Redesigning a nanobody against an ABM domain protein

A phenylalanine marks the binding site on this target, an ABM domain-containing protein from Mariluticola halotolerans. It sits on a helix, near a strand rich in isoleucine. All structures and binding outcomes described here are computed, not measured.

Target, possibly one domain of the protein: MMSNLRAAVATLFFALPSTGFAQDGTILVIASHPVIDYEQWRTVYDGFADEQRAGGVLEEEVLRDIENPNMVYVLHRFTDVAAANAYFASPVLQAGMKDAGVAGPPTIAIVRSAD

Starting nanobody: QVQLVESGGGLVQAGDSLRLSCAASGRTLSDYAVGWFRQALGKEREFVAVINWIRDSTYYTDSVKGRFTISRDNAKNTVYLQMNSLKPEDTAVYYCARPMWRIVNIATDESLYYYWGQGTQVTVSS

The two are predicted to dock like this:
């Protein structure tokens, strides 16, 4: 039984020209701050998972300092700084951070991939 | 929640000095970087100077190095830009700005700034 299925794949190269601008890489917001109690802080943090997705957070990760487990490093990836500012300006998020038991003001680095 | 107000602009002659002030209401400036930017008529806004909150380290665009000095007075919640040896090319509206966060970056890119003042005009006649 013969099957002559042949897809003419070459006819539809998406020749969508990139506009030629450099593709802005995403940015990573690295926040560090102490917490009063990690487990309680983490419970509140995890409760914002839907708000993170809706607010434009592309990736997140929680890290703990190896010598002070109540010093957290929180990674948030955004399209750009404007997206990060819009997300963190939310009154709901700011109230949630207060409730979570952050024990000092965060220190922020804003970075992009070297590659 | 933070308002920045620039003052101290005016009309001066080439070679003169001016001191601009950036006063904040609301939260203090002492925990934040504060930057000065300027926009000449028909041009894009450009970075001038920044003072960071970590040890008050400073950075300047090349065209103003040695002539401009940024400083901070925490008691007055105010940042200053001392502008000496002014040139006609320094004519612009000058804005102060602050990031949303306590960033550790040397913040020369205006996209890193969230709060902006309304600006003060500096005009340097030849």
């Amino acid at each position: 039984m013969m099957s002559n299925l042949r897809a003419a794949v070459a006819t539809l190269f998406f020749a969508l020209p990139s506009t030629g601008f450099a593709q802005d890489g995403t940015i990573l917001v690295i926040a560090s701050h102490p917490v009063i109690d990690y487990e309680q802080w983490r419970t509140v943090y995890d409760g914002f998972a839907d708000e993170q997705r809706a607010g434009g957070v592309l990736e997140e990760e929680v890290l703990r300092d190896i010598e002070n487990p109540n010093m957290v490093y929180v990674l948030h990836r955004f399209t750009d700084v404007a997206a990060a500012n819009a997300y963190f300006a939310s009154p709901v998020l700011q109230a949630g951070m207060k409730d979570a038991g952050v024990a000092g003001p965060p220190t922020i680095a804003i970075v992009r991939s070297a590659d | 929640q933070v308002q920045l107000v620039e003052s101290g602009g005016g009309l001066v002659q080439a070679g003169d000095s001016l001191r601009l002030s950036c006063a904040a209401s609301g939260r203090t400036l002492s925990d934040y970087a504060v930057g000065w930017f300027r926009q000449a008529l028909g041009k894009e806004r450009e970075f001038v100077a920044v003072i960071n909150w970590i040890r008050d380290s400073t950075y300047y665009t090349d065209s103003v190095k040695g002539r401009f000095t940024i400083s901070r007075d925490n008691a007055k919640n105010t940042v200053y830009l001392q502008m000496n040896s002014l040139k006609p090319e320094d004519t612009a509206v000058y804005y102060c700005a602050r990031p949303m966060w306590r960033i550790v970056n040397i913040a020369t890119d205006e996209s890193l700034y969230y709060y902006w003042g309304q600006g003060t005009q500096v005009t340097v006649s030849s």

Numbering is sequential along each chain, with no antibody scheme applied. The binder's CDR3 loop initially runs alongside target strand T107 to I110, bonding backbone to backbone with I108, and also reaches the helix bearing F88. Every substitution is in the binder. Each mutant is made from and compared with the working design, the best so far.

1. Problem: Binder R102, in CDR3, touches target P105, hydrogen-bonds to T107 and pairs its backbone with I108. Is predicted binding preserved, improved, or reduced following R102->F? Solution: Reduced, and R102 stays. The mutant cannot be placed reliably on the target. A rigid, nonpolar ring may be a poor substitute for a flexible, polar chain beside the strand.

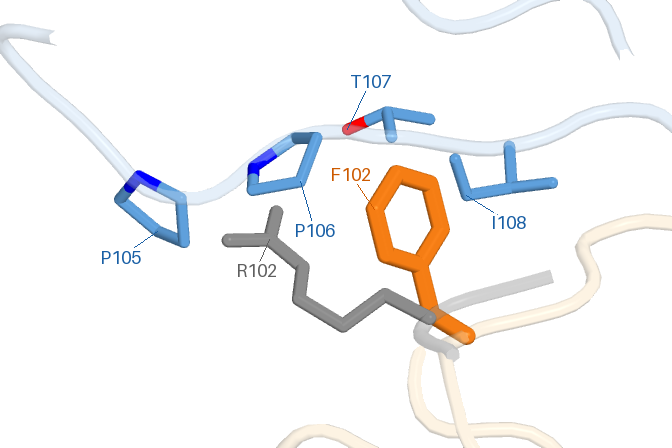
R102->F laid onto the earlier pose near target P105 to I108, with the old side chain gray, the new one orange and target residues blue. Only one of the repeated predictions is pictured each time, with dashes for its possible hydrogen bonds; only those that persist from model to model count as bonds in the text.

2. Problem: In CDR3, binder W101 lies against target A84, N85, F88, I108 and I110, while binder S111 only grazes target V81. Does W101->Y/S111->I render the binder less effective in the model? Solution: No, far more effective, and this becomes the working design. The pose shifts. Y101 hydrogen-bonds to the backbone of target F88 and nestles among F88, M97, P106 and I108, while I111 covers target N85, A86 and A89. Binder M100 trades target N85 for Q94, and binder R102 gains a backbone bond to target P106, though R102 and I103 give up some packing. Tyrosine plausibly suits a greasy hollow with a backbone partner for its hydroxyl, and isoleucine suits the alanine-rich helix face, but the credit cannot be divided.

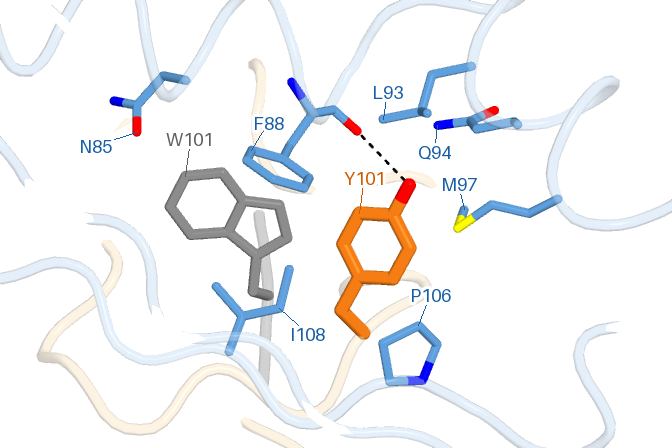
W101->Y among target N85, F88, L93, Q94, M97, P106 and I108.

3. Problem: Binder L112, in CDR3, now rests on target N85. Would the L112->I mutant be expected to outcompete the working design? Solution: No, plausibly it would lose by a wide margin, so L112 stays. No dependable pose emerges. The two side chains are the same size, which suggests that branching next to the backbone disturbs the loop or its fit against the helix.

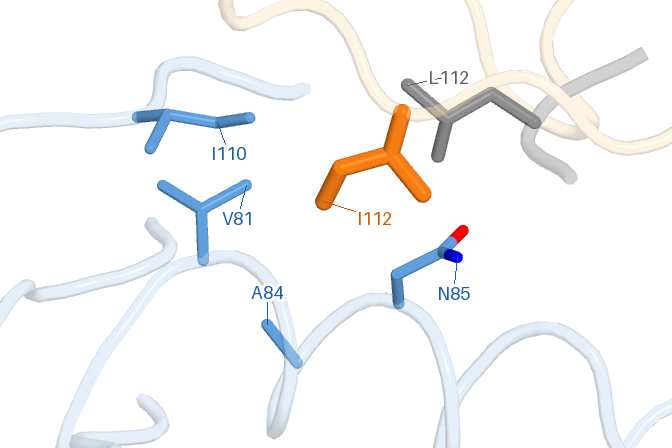
L112->I near target V81, A84, N85 and I110.

4. Problem: Binder Y101 sits among target F88, M97, P106 and I108 and bonds to the F88 backbone. Is computed binding preserved, improved, or reduced following Y101->I? Solution: Greatly reduced, and Y101 is kept. The mutant's placement is uncertain. Isoleucine is hydrophobic but lacks the ring, reach and hydroxyl, so greasiness alone seems insufficient here.

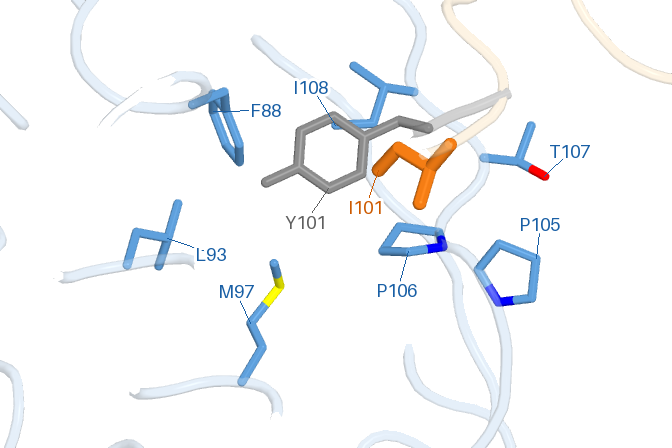
Y101->I laid onto the earlier pose, with target F88, L93, M97 and P105 to I108.

5. Problem: Binder Y32, in CDR1, leans on target loop residue P105. Does Y32->F weaken predicted binding? Solution: No, it strengthens it, and F32 joins the working design. The ring still meets P105, so the contacts do not explain the gain. Perhaps a hydroxyl is an unhelpful extra beside the nonpolar proline.

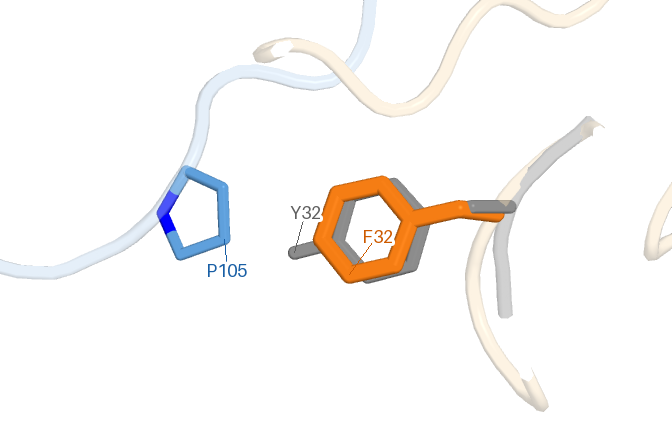
Y32->F beside target P105.

6. Problem: Binder M100, in CDR3, lies against target Q94. Would the M100->D mutant be expected to outcompete the working design? Solution: No, plausibly it would lose heavily, and M100 remains. The model finds no convincing arrangement for the pair. Aspartate is probably too short to cover Q94, and its charge may be costly so close to the hydrophobic hollow.

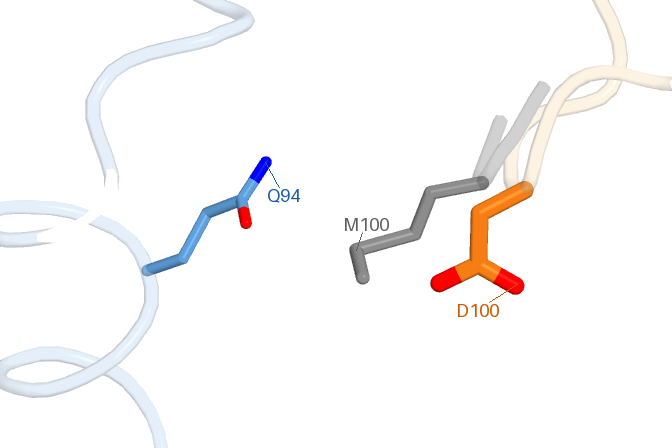
M100->D beside target Q94.

7. Problem: Binder R102 now pairs its backbone with target P106 and I108, bonds to the P105 backbone, and both touches and hydrogen-bonds to T107. Is modelled binding preserved, improved, or reduced following R102->W? Solution: Sharply reduced, so the substitution is dropped. As with phenylalanine, the pose is unreliable. A bulky ring may crowd the place where the two backbones meet.

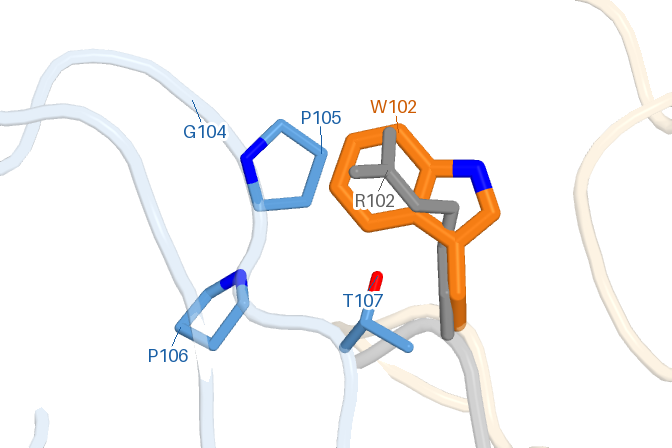
R102->W laid onto the earlier pose, with target G104, P105, P106 and T107.

8. Problem: In CDR3, binder V104 pairs its backbone with target I108 and touches I108 and A109, while binder N105 touches target I110 and bonds to its backbone. Does V104->I/N105->E render the binder less effective in the model? Solution: Yes, much less effective, and neither is kept. The hydrogen bonds survive, I104 also reaches target T107, and E105 also reaches target A109. These contacts do not account for the loss. Extra bulk or the new charge could be responsible, but the substitutions cannot be separated.

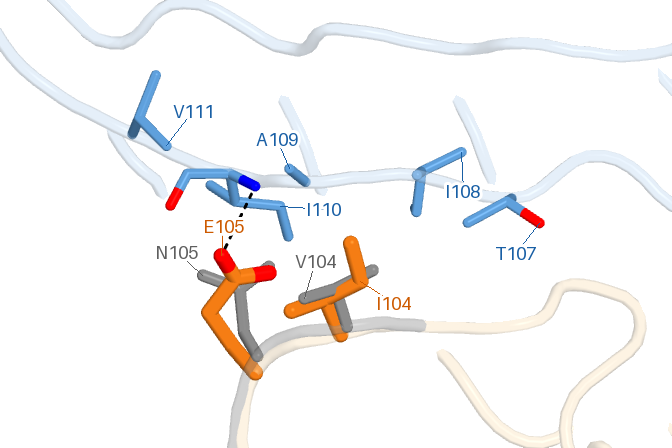
V104->I/N105->E along target T107 to V111.

9. Problem: Binder R102 bonds to target P105 through I108, and binder Y114, late in CDR3, touches target Q94. Would the R102->Q/Y114->V mutant be expected to outcompete the working design? Solution: Plausibly not; they look evenly matched, and the working design stands. Q102 retains the backbone pairing with target P106 and I108 and the hydrogen bond to T107, while V114 only brushes Q94. Position 102 appears to manage without a positive charge if it stays flexible and polar, although the two substitutions could offset each other.

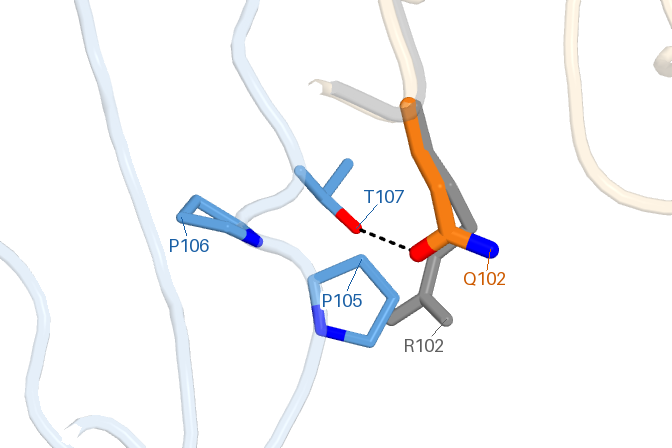
R102->Q beside target P105, P106 and T107.

10. Problem: Binder Y101 fills the hollow by target F88, and binder N105 bonds to the backbone of target I110. Is predicted binding preserved, improved, or reduced following Y101->S/N105->A? Solution: Greatly reduced, and both are discarded. No trustworthy pose is found. Serine has a hydroxyl but is probably too short to fill the hollow or reach the F88 backbone. The share owed to N105->A is unknown.

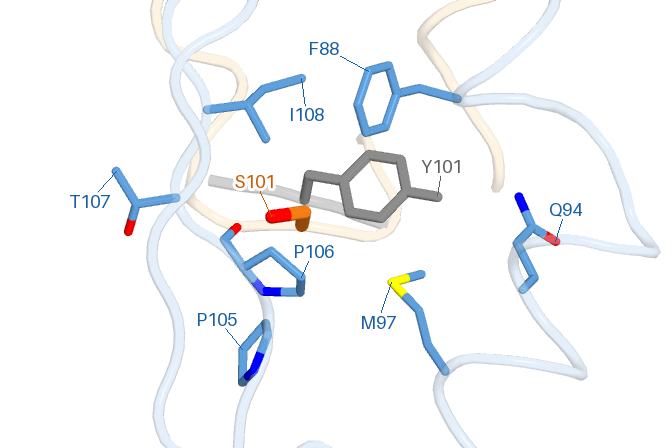
Y101->S laid onto the earlier pose, with target F88, Q94, M97 and P105 to I108.

11. Problem: Binder Y101 still contacts target F88, M97, P106 and I108. Does Y101->I, now made with binder F32 present, weaken computed binding? Solution: Yes, severely, and Y101 stays. Again the binder has no settled position. The CDR1 substitution apparently cannot make up for losing the tyrosine.

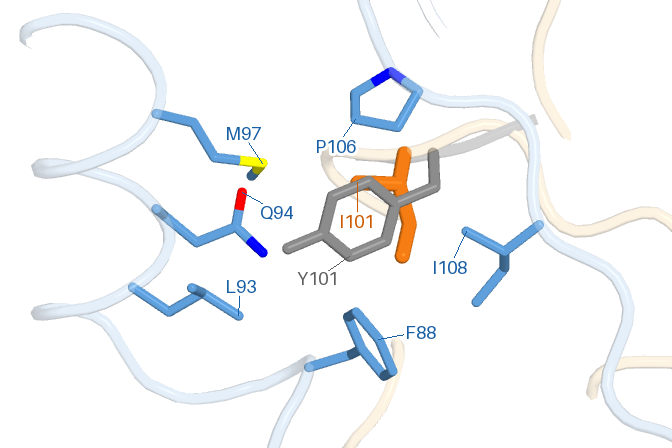
Y101->I with target F88, L93, Q94, M97, P106 and I108.

12. Problem: Binder V104 lies over target I108 and A109 and pairs its backbone with I108. Would the V104->N mutant be expected to outcompete the working design? Solution: No, plausibly it would fall far behind, so V104 is retained. N104 makes the same contacts, leaving the loss unexplained by them. Valine favors strand geometry and suits nonpolar neighbors better than an amide does. Since the mutant containing I104 also loses, compact size may matter too.

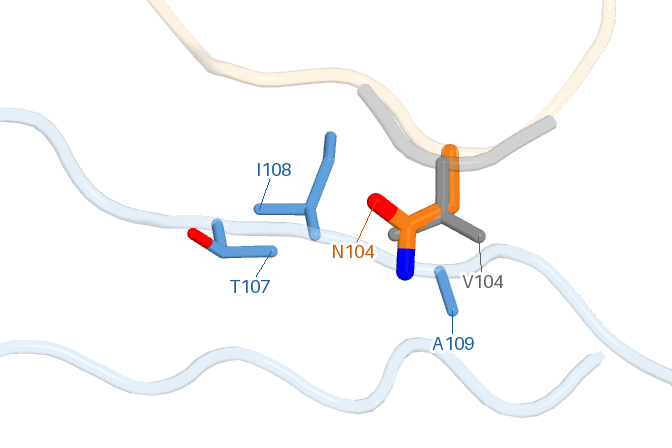
V104->N beside target T107, I108 and A109.

13. Problem: Binder M100 touches target Q94, and binder R102 hydrogen-bonds to target T107 and the neighboring backbone. Is modelled binding preserved, improved, or reduced following M100->F/R102->Y? Solution: Much reduced, and neither is carried forward. F100 still meets Q94. Y102 keeps the backbone pairing and touches target P105 and T107, but its hydrogen bonds to them are gone. The earlier results with rings at 102 make Y102 the likelier cause, though F100 may contribute.

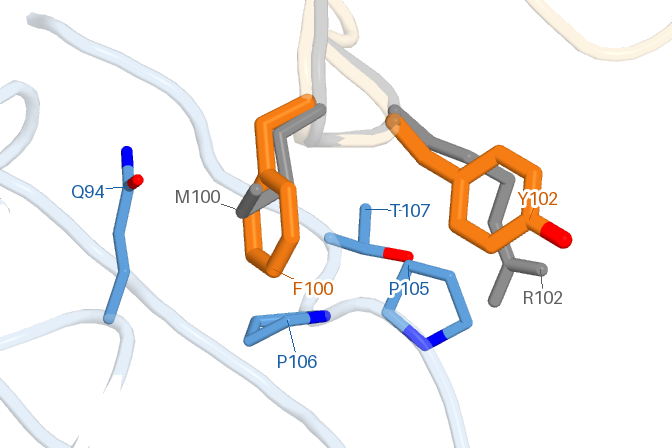
M100->F/R102->Y with target Q94, P105, P106 and T107.

14. Problem: Binder Y114 rests against target Q94. Does Y114->T render the binder less effective in the model? Solution: No, more effective, and T114 enters the working design. It makes no lasting contact with the target, so no new interaction explains the gain. A small polar residue may let CDR3 settle more comfortably. The tie involving V114 also suggests that the ring is dispensable.

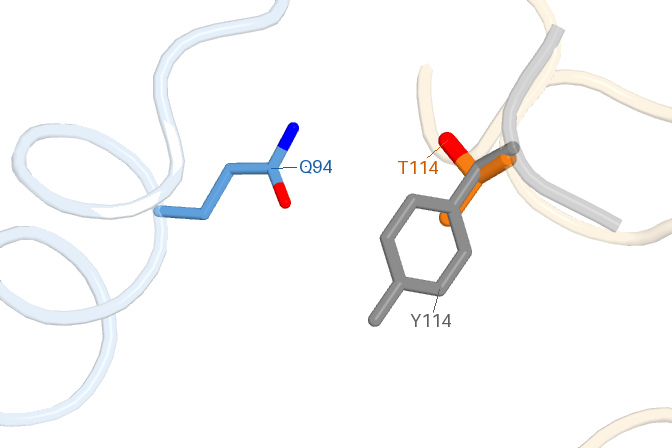
Y114->T near target Q94.

15. Problem: In CDR3, binder M100 touches target Q94, while binder A107 has no persistent target contact. Would the M100->Y/A107->P mutant be expected to outcompete the working design? Solution: Plausibly not; they look evenly matched, so the working design is unchanged. Y100 reaches target P106 as well as Q94, and binder P107 stays clear of the target. Binder R102 exchanges its hydrogen bond to target T107 for one to the P105 backbone. Position 100 seems able to hold a large uncharged ring, at least in this pairing, and the T107 bond may be replaceable.

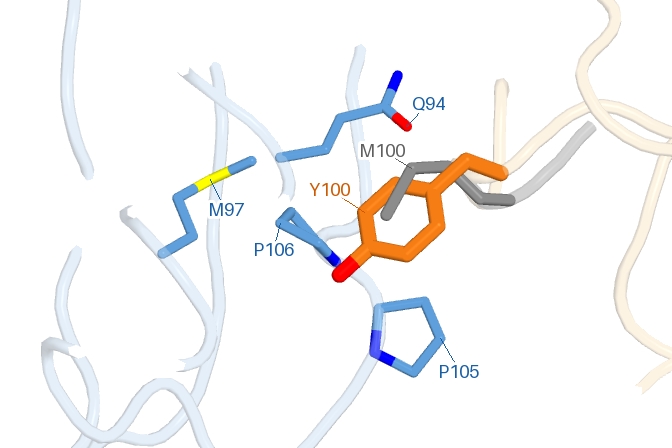
M100->Y with target Q94, M97, P105 and P106.

The best design overall is mutant 14, carrying Y32->F/W101->Y/S111->I/Y114->T. It is predicted to bind far better than the start, with a confidently modelled interface.

Final nanobody: QVQLVESGGGLVQAGDSLRLSCAASGRTLSDFAVGWFRQALGKEREFVAVINWIRDSTYYTDSVKGRFTISRDNAKNTVYLQMNSLKPEDTAVYYCARPMYRIVNIATDEILYTYWGQGTQVTVSS

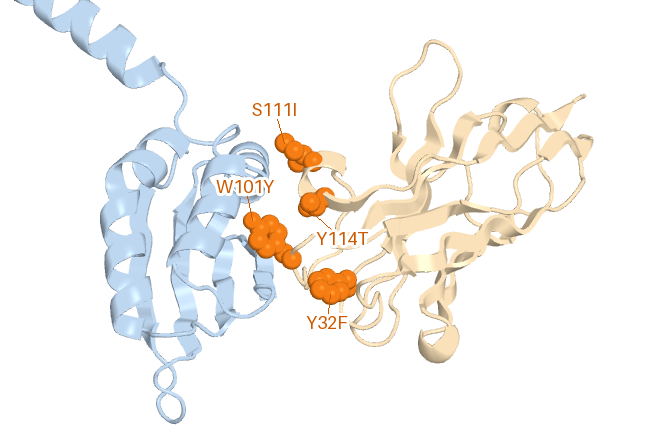
The final complex, with the target pale blue, the binder pale orange and side chains that differ from the start as orange spheres.

The predictions favor a CDR3 that follows the target's strand while covering the adjacent helices. Binder 102 and 104 supply backbone pairing with target P106 and I108, with a flexible polar side chain such as arginine at 102 and valine at 104. Binder I103 and N105 extend the contact along target I108 to I110. Tyrosine is favored at binder 101, filling the hollow of target F88, M97, P106 and I108 and bonding to the F88 backbone. Binder I111, introduced together with Y101, covers target N85, A86 and A89, while binder L112 and D109 also meet N85. At the margins, the predictions favor phenylalanine at binder 32 against target P105, a long uncharged side chain at 100 against target Q94, and threonine at 114. They disfavor aspartate at binder 100, smaller nonaromatic residues at 101, aromatic rings at 102, asparagine at 104, the I104/E105 pair and isoleucine at 112.